# Reading an antibody interface on ClpS, swap by swap

The surface covered here lies on ClpS, the Clp protease adaptor protein from a Chlorobiota bacterium. It joins a polar loop, Asn37 to His41, to helical residues that mix greasy side chains (Phe43, Val46, Ile47, Val48, Ile58, Trp66) with acidic Asp44 and Glu62, and with His69 and Asn70 at one edge. The binder is an antibody Fv. Its heavy chain is marked H: and its light chain L:, while residues without a prefix belong to ClpS. Numbering is sequential along each chain.

Structures and binding effects alike were computed by a model, not measured.

Target sequence: MFLMHSTEQAPDILEIYEIETVDSQNANGNGNVILFNDDYHTFDDVIVQILKATHCSIQKAEQYTWEVHNNGKSNVFQGSIVDCLFVSAVLEEIDLKTHIEY

Starting design: VH: EVQLVESGGGVVQPGGSLRLSCAASGFISSKDSMHWVRQAPGKGLEWVSVIRLRFNTKYYADSVKGRFSISRDDSKNSLYLQMNSLRTEDTALYYCAKADNGVRLGSKGFSYEMDVWGQGTTVTVSS VL: QSVLTQPPSASGTPGQRVTISCSGSSSNIVLNAVNWYQQLPGTAPKLLIYSTNKRPSGVPDRFSGSKSGTSASLAISGLQSEDEADYYCAAPYGIGTEVFGGGTKLTVL

A model of the two together, with the target as the first chain:
Amino acid sequence: MFLMHSTEQAPDILEIYEIETVDSQNANGNGNVILFNDDYHTFDDVIVQILKATHCSIQKAEQYTWEVHNNGKSNVFQGSIVDCLFVSAVLEEIDLKTHIEY
Amino acid sequence: EVQLVESGGGVVQPGGSLRLSCAASGFISSKDSMHWVRQAPGKGLEWVSVIRLRFNTKYYADSVKGRFSISRDDSKNSLYLQMNSLRTEDTALYYCAKADNGVRLGSKGFSYEMDVWGQGTTVTVSS
Amino acid sequence: QSVLTQPPSASGTPGQRVTISCSGSSSNIVLNAVNWYQQLPGTAPKLLIYSTNKRPSGVPDRFSGSKSGTSASLAISGLQSEDEADYYCAAPYGIGTEVFGGGTKLTVL
Repeated sequence: MFLMHSTEQAPDILEIYEIETVDSQNANGNGNVILFNDDYHTFDDVIVQILKATHCSIQKAEQYTWEVHNNGKSNVFQGSIVDCLFVSAVLEEIDLKTHIEY
Repeated sequence: EVQLVESGGGVVQPGGSLRLSCAASGFISSKDSMHWVRQAPGKGLEWVSVIRLRFNTKYYADSVKGRFSISRDDSKNSLYLQMNSLRTEDTALYYCAKADNGVRLGSKGFSYEMDVWGQGTTVTVSS
Repeated sequence: QSVLTQPPSASGTPGQRVTISCSGSSSNIVLNAVNWYQQLPGTAPKLLIYSTNKRPSGVPDRFSGSKSGTSASLAISGLQSEDEADYYCAAPYGIGTEVFGGGTKLTVL
């Protein structure tokens, strides 16, 4: 639901992002966030960051981390492009390498 | 200084159950993992199960999956192995081990560095 | 299920260099670090080599590890009588699990 604002002024950035995020979460997207292997991070660092970024189960986050290690990459998130950008940004906070497939 | 002491072994018939315990003394990091490793008489080491302590995630060897369950009790600093539907090939000395888990991703690879072991507890499955 | 293959036995005389092989595959030895464990008669295993080629504190430098392709190797130089033991390689397998090699009984003649 868009909150009714009687002004012609644009909403503040938090209101704009909140509205766009709600709309994007209600639409199925074709975006994928691919996480790549590296020689720097520990398994636990990656597991924690996947949990933070995607809110998936711990079991799933650990599975993705093993997939990154075993296969060089893992598709750790599917959703709208807006959600993928957010997930990728959170993963990259600790210099993990990501790619968004759309 | 970490020390591990296993207990709960014994003699059971096929199809029976046993619960092994591993009491730890000293500090165990939440980043460590705890393992069960068994050794049948005159045979080599066989990895059985792990619990990764930080996330409480559990894995099992195919030979025991669905029959064995690993667990822990942090208040008692203890690790357990519930063994159900026991078979004669489960007869072994069961070790508890602690592994340090500091290995990075990529070309350096992962390993379970089992640097602390208990003395083992004997399980005999026979009719 | 031993997916890591070791020779069942090895031997040498004091002062010699002995190597113990551990043959695996791309899914275990290539992807992962290899550990080695020493088991003296009647005792629990002891971590001897970790991260393929590193020694824990207290392990003499005559023990060394390496890997090449799908094989890992433990070398013992300056062989001593107390080195008579069983030796196991180990590596992760699949998702979250571990495997040991079949073990090698080292005899010091």

At the start, H:Arg52 formed salt bridges with Asp44 and Glu62, and H:Phe55 lay on the greasy helical patch. The third heavy-chain loop (CDR-H3) ran along the polar loop, and the light chain met Trp66, His69 and Asn70. Each mutant below was compared with the best design so far.

## 1. H: phenylalanine 110 to tyrosine

This CDR-H3 swap was expected to leave affinity about the same, so the starting design stayed in place. H:Phe110 had rested against Phe43 and Trp66. H:Tyr110 kept both contacts and added His69, probably because tyrosine is also a large aromatic residue.

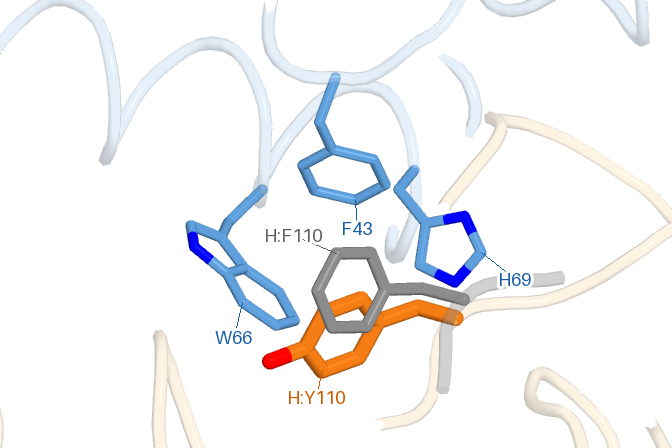
The swap of H: phenylalanine 110 (gray) to tyrosine (orange), with target Phe43, Trp66 and His69 in blue. Here and below, any dashes link polar atoms that lie close in one sampled model; a bond that most other predictions lack is treated as absent in the text.

## 2. H: tyrosine 59 to phenylalanine, with H: phenylalanine 110 to tyrosine

The pair was expected to make no real difference to affinity, and neither swap was kept. H:Tyr59, in CDR-H2, had both touched Glu62 and hydrogen-bonded to it. Phenylalanine has no hydroxyl, so the bond went and only the contact remained. H:Tyr110 again reached Phe43, Trp66 and His69. The hydrogen bond at 59 appeared dispensable, at least in this pairing.

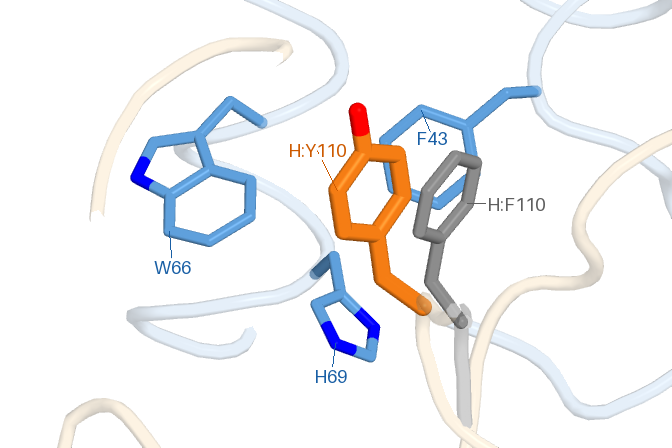
The swap of H: phenylalanine 110 to tyrosine, beside target Phe43, Trp66 and His69.

## 3. H: phenylalanine 55 to tyrosine, with L: glycine 94 to valine

Together these swaps were expected to reduce affinity, and the best design so far was unchanged. H:Phe55, in CDR-H2, had sat against Asp44, Ile47, Val48 and Ile58, while the backbone of L:Gly94, in CDR-L3, had hydrogen-bonded to Asn70. The model could not place either new residue reliably. Tyrosine's added polarity may have suited the mostly greasy patch poorly, but the valine could equally be to blame.

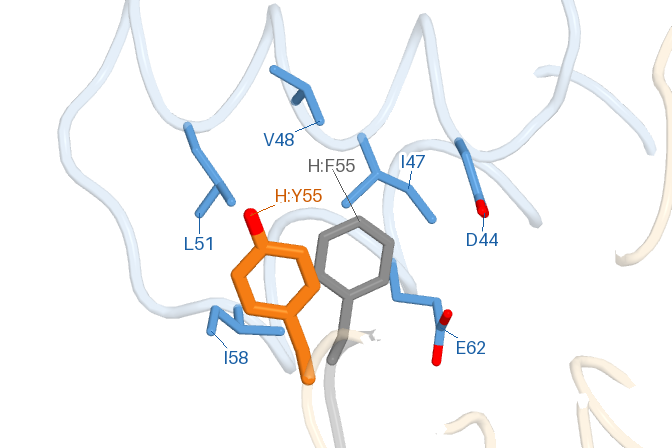
The swap of H: phenylalanine 55 to tyrosine, laid onto the earlier design's pose, with target Asp44, Ile47, Val48, Leu51, Ile58 and Glu62.

## 4. H: glycine 106 to alanine

This single CDR-H3 swap was expected to enhance affinity, and it was carried forward. The backbone of H:Gly106 had hydrogen-bonded to Asn37 and Asp38; that of H:Ala106 bonded to His69 instead. Nearby, H:Leu105 lost its backbone pairing with His41 and its contacts with Phe43 and Val46, while H:Ser107 gained contact with Asp39. On paper more was lost than gained, so the contacts do not explain the improvement.

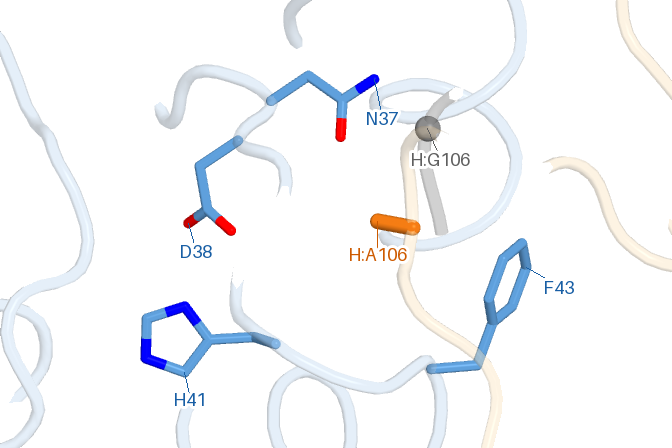
The swap of H: glycine 106 to alanine, with the old binder laid onto the new pose, near target Asn37, Asp38, His41 and Phe43.

## 5. H: threonine 57 to serine, with L: tyrosine 93 to glutamate

This mutant was expected to reduce affinity, so H:Thr57 and L:Tyr93 stayed. In CDR-H2, H:Thr57 had touched Gln59 and Glu62 and hydrogen-bonded to Glu62. Serine kept the bond but lost the touching contacts, as its smaller side chain might suggest. H:Arg52 and H:Tyr59 also lost contact with Glu62, though H:Arg52 kept its salt bridges. L:Tyr93, in CDR-L3, had no steady target contact before or after its swap. The two effects could not be separated.

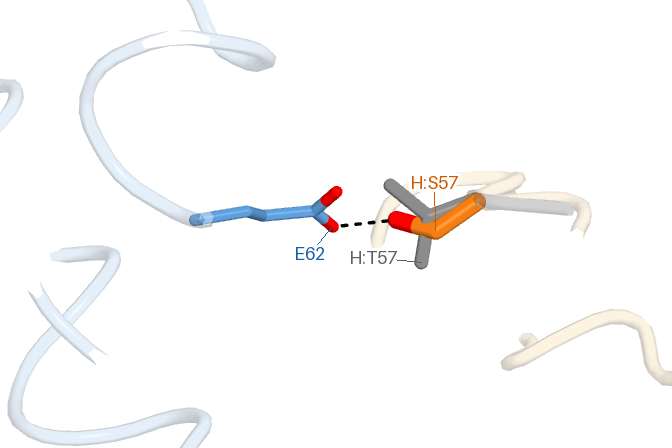
The swap of H: threonine 57 to serine, with the old binder laid onto the new pose, beside target Glu62.

## 6. L: leucine 31 to isoleucine, with L: glycine 96 to phenylalanine

The pair was expected to enhance affinity, and both swaps joined the best design so far. L:Gly96, in CDR-L3, had only grazed Trp66; L:Phe96 reached Phe43, Ile47, Glu62 and Trp66. In CDR-L1, L:Leu31 had touched Asn70, whereas the backbone of L:Ile31 hydrogen-bonded to His69. The whole pose shifted too, and H:Arg54 lost a salt bridge with Asp44. A large aromatic side chain meeting a greasy, aromatic surface is a plausible reason, but this mutant alone could not assign the credit.

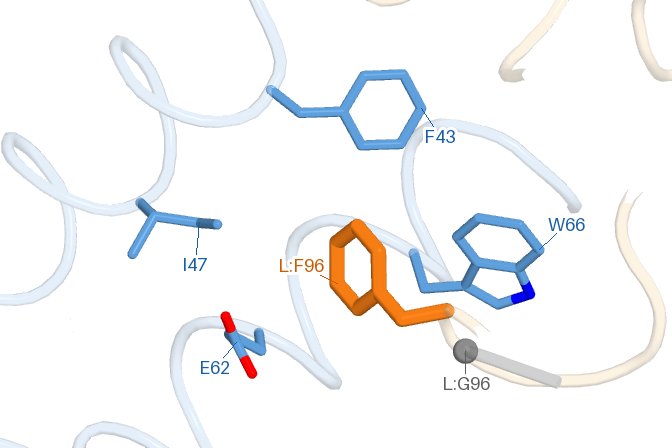
The swap of L: glycine 96 to phenylalanine, with target Phe43, Ile47, Glu62 and Trp66.

## 7. L: phenylalanine 96 to isoleucine

Made alone, this swap was expected to reduce affinity greatly, and phenylalanine was retained. L:Ile96 still touched Glu62 and Trp66 but no longer reached Phe43 or Ile47. H:Arg54 regained its salt bridge with Asp44, yet the prediction was still much poorer. Isoleucine is greasy too, so the likely shortfall was its smaller size and lack of an aromatic ring.

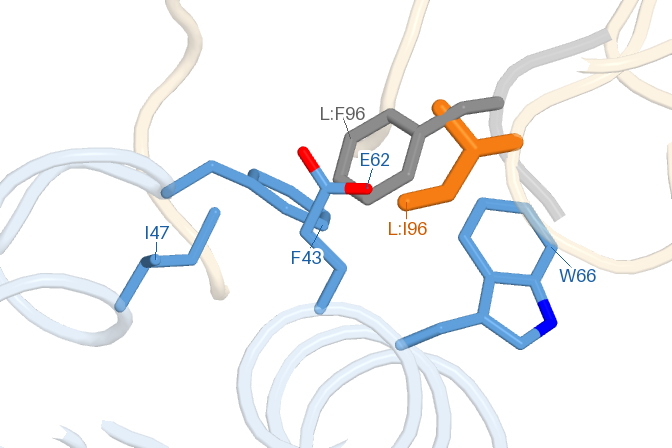
The swap of L: phenylalanine 96 to isoleucine, with target Phe43, Ile47, Glu62 and Trp66.

## 8. H: valine 103 to serine, with H: leucine 105 to isoleucine

Affinity was expected to stay level with these two CDR-H3 swaps, and neither was adopted. Position 103 met Phe43 through a backbone-to-backbone hydrogen bond, which serine preserved. H:Ile105 kept its backbone bonds to His41 and His69 and its contacts with Asn37 and Phe43, but traded Val68 and His69 for Val46. One greasy side chain had replaced another of the same size, which may be why little changed.

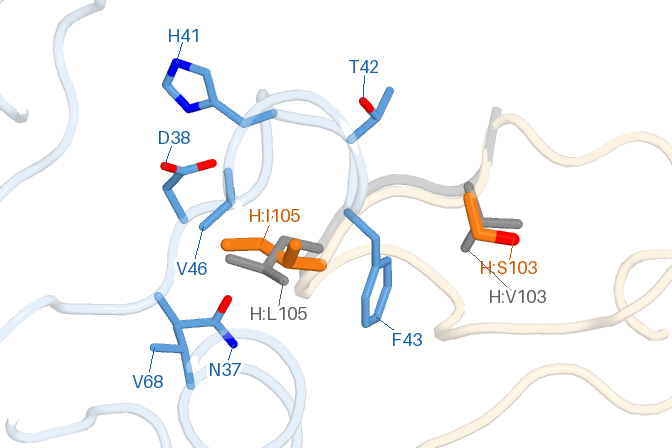
The swaps of H: valine 103 to serine and H: leucine 105 to isoleucine, near target Asn37, Asp38, His41, Thr42, Phe43, Val46 and Val68.

## 9. H: phenylalanine 55 to tyrosine, with L: isoleucine 31 to phenylalanine

This combination was expected to reduce affinity, and both original residues were kept. This time H:Tyr55 was placed clearly: it held Ile47, Val48 and Ile58, gained Leu51 and lost Asp44. L:Phe31 lost the backbone bond to His69 and made only weak contact with His69 and Asn70. Tyrosine's polarity on a greasy patch remained a possible cause, but the change at L:31 was just as open to suspicion.

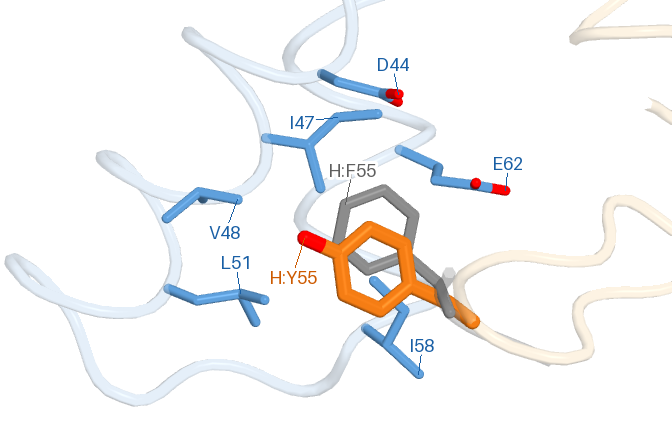
The swap of H: phenylalanine 55 to tyrosine, with target Asp44, Ile47, Val48, Leu51, Ile58 and Glu62.

## 10. H: arginine 52 to glutamine, with H: phenylalanine 110 to arginine

The double mutant was expected to reduce affinity severely, leaving the best design so far untouched. H:Arg52 had bridged Asp44 and Glu62, and H:Phe110 had rested on Phe43 and Trp66. Neither replacement could be placed with confidence. Glutamine carries no charge to pair with the two acids, and arginine puts a charge where an aromatic ring had been; either change, or both, could account for the loss.

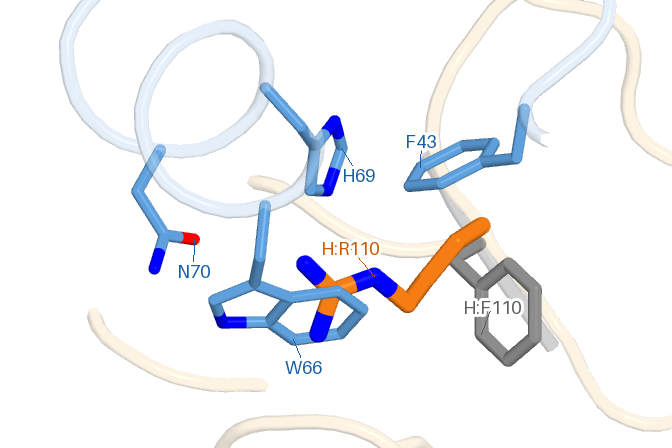
The swap of H: phenylalanine 110 to arginine, laid onto the earlier design's pose, with target Phe43, Trp66, His69 and Asn70.

## 11. H: arginine 54 to aspartate, with L: isoleucine 95 to proline

Here too affinity was expected to be greatly reduced, and neither swap was kept. H:Arg54, in CDR-H2, had made only slight contact with Asp44 and Val48. Aspartate placed a negative charge close to Asp44, where repulsion is a likely penalty. In CDR-L3, L:Pro95 kept Trp66 but lost the Gln63 contact of L:Ile95. How much each swap contributed is unknown.

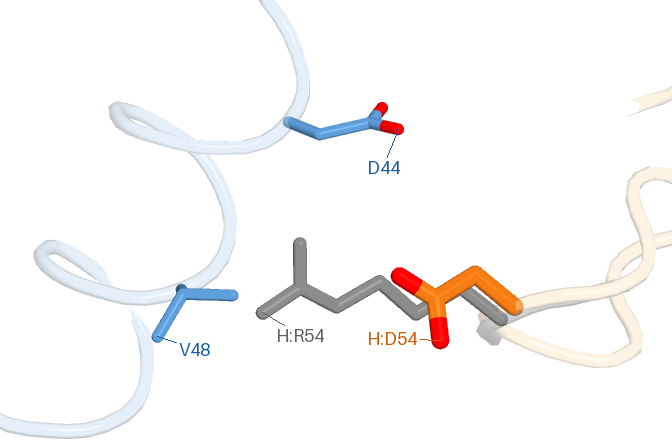
The swap of H: arginine 54 to aspartate, near target Asp44 and Val48.

## 12. H: valine 103 to serine, with L: isoleucine 95 to valine

This pair was expected to enhance affinity, and both swaps were carried forward. H:Ser103 again kept the backbone pairing with Phe43. L:Val95, a shorter greasy residue, stayed on Trp66 but gave up Gln63. Elsewhere, H:Leu105 gained Val46 and L:Ile31 gained His69, while H:Leu105 and H:Ala106 each lost a backbone hydrogen bond. This mixed ledger does not explain the gain, nor show which swap produced it.

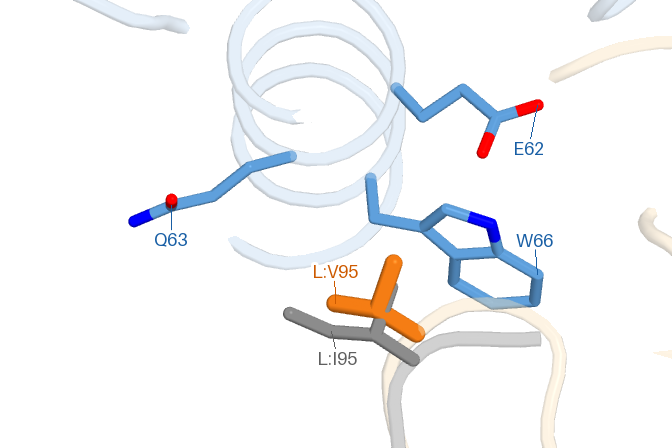
The swap of L: isoleucine 95 to valine, with target Glu62, Gln63 and Trp66.

## 13. H: threonine 57 to serine, with H: glutamate 113 to tyrosine

No meaningful change in affinity was expected from this mutant, so it was set aside. H:Ser57 kept the hydrogen bond to Glu62 but lost the contacts threonine had made with Ile58 and Glu62. H:Glu113, in CDR-H3, had no steady target contact, and neither did its tyrosine replacement. Small gains by L:Asn32 on Trp66 and L:Val95 on Glu62 may have offset the losses.

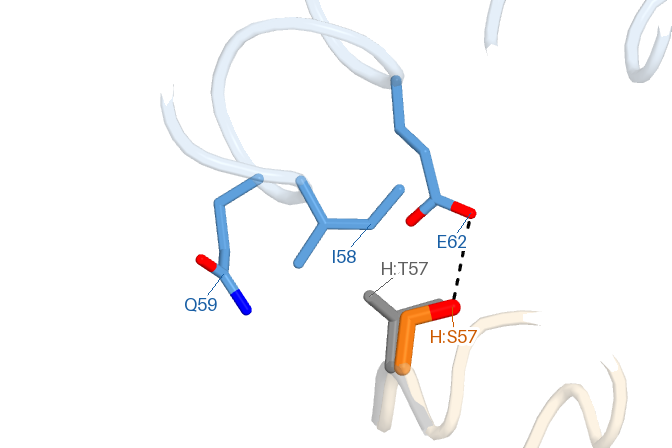
The swap of H: threonine 57 to serine, with target Ile58, Gln59 and Glu62.

## 14. L: proline 92 to valine, with L: tyrosine 93 to glutamate

These neighboring CDR-L3 swaps were expected to leave affinity essentially unaltered, and the best design so far stood. L:Val92 stayed on Trp66 as L:Pro92 had, perhaps because both are small and nonpolar. Position 93 again lacked steady target contact. L:Phe96 lost Phe43, while L:Asn32 gained Trp66.

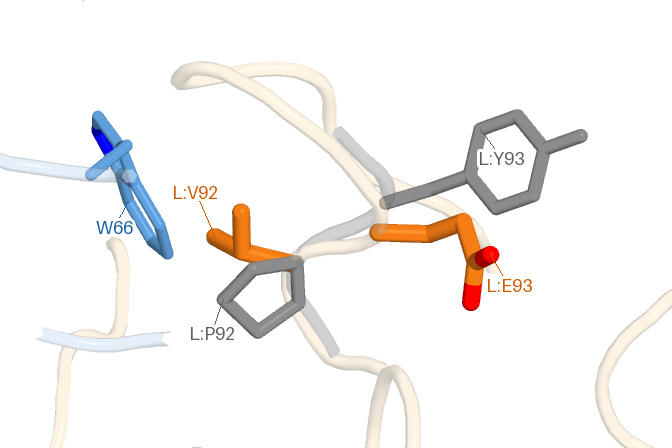
The swaps of L: proline 92 to valine and L: tyrosine 93 to glutamate, near target Trp66.

## 15. H: asparagine 101 to aspartate

Affinity was expected to hold steady with this lone CDR-H3 swap, which was not adopted. H:Asn101 had made only slight contact with Asp44, and H:Asp101 made none that was steady. With so little contact to lose, a small effect was unsurprising, even though the new charge matched that of Asp44.

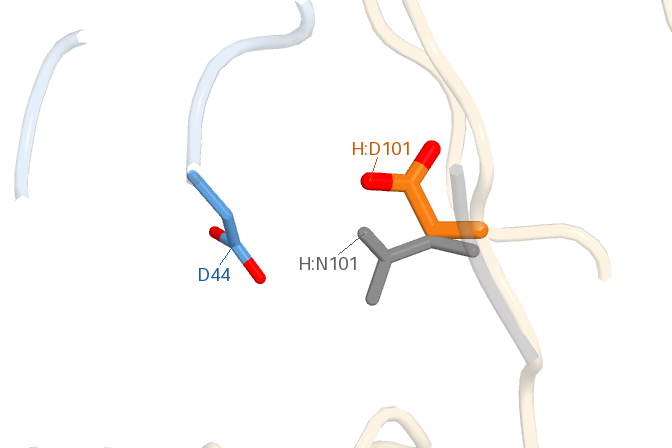
The swap of H: asparagine 101 to aspartate, near target Asp44.

## The final design

The last best design came from mutant 12. It carried H:Ser103, H:Ala106, L:Ile31, L:Val95 and L:Phe96, and was expected to enhance affinity greatly relative to the start.

Final design: VH: EVQLVESGGGVVQPGGSLRLSCAASGFISSKDSMHWVRQAPGKGLEWVSVIRLRFNTKYYADSVKGRFSISRDDSKNSLYLQMNSLRTEDTALYYCAKADNGSRLASKGFSYEMDVWGQGTTVTVSS VL: QSVLTQPPSASGTPGQRVTISCSGSSSNIVINAVNWYQQLPGTAPKLLIYSTNKRPSGVPDRFSGSKSGTSASLAISGLQSEDEADYYCAAPYGVFTEVFGGGTKLTVL

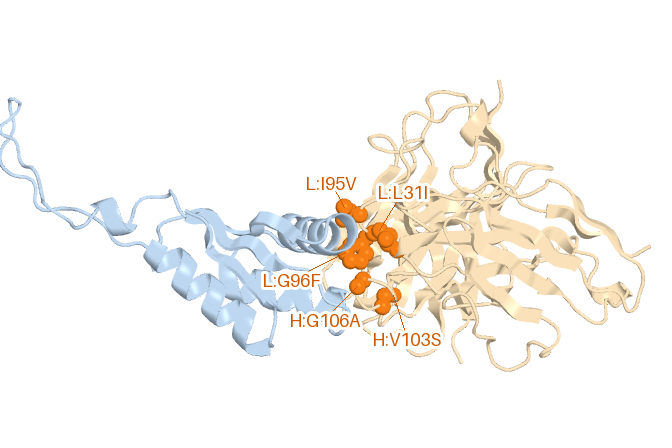
The whole final complex, with the target in pale blue, the binder in pale orange, and side chains that differ from the start as orange spheres.

## What this surface asks of a binder

The clearest preference was at L:96, where the predictions favored a large aromatic side chain over Phe43, Ile47, Glu62 and Trp66; isoleucine alone was much poorer. At H:106 they favored alanine over glycine, though the contacts do not say why.

Other lessons are less certain because swaps came together. The predictions favor keeping phenylalanine at H:55 on the greasy helical patch, since both mutants with tyrosine there fared worse, each with a second swap. They favor an aromatic residue at H:110, where tyrosine was tolerated, and arginine at H:52 facing Asp44 and Glu62; the swaps to arginine at 110 and glutamine at 52 were tested only as a pair. A negative charge at H:54, close to Asp44, is best avoided, although proline at L:95 shared that poor result. A small greasy residue such as valine suits L:95 beside Trp66.

Some positions looked forgiving. H:103 works through its backbone, so serine could replace valine. H:59 tolerated the loss of its hydroxyl, and L:92 accepted valine. Serine at H:57 gave mixed results in different company, so threonine is the safer choice there.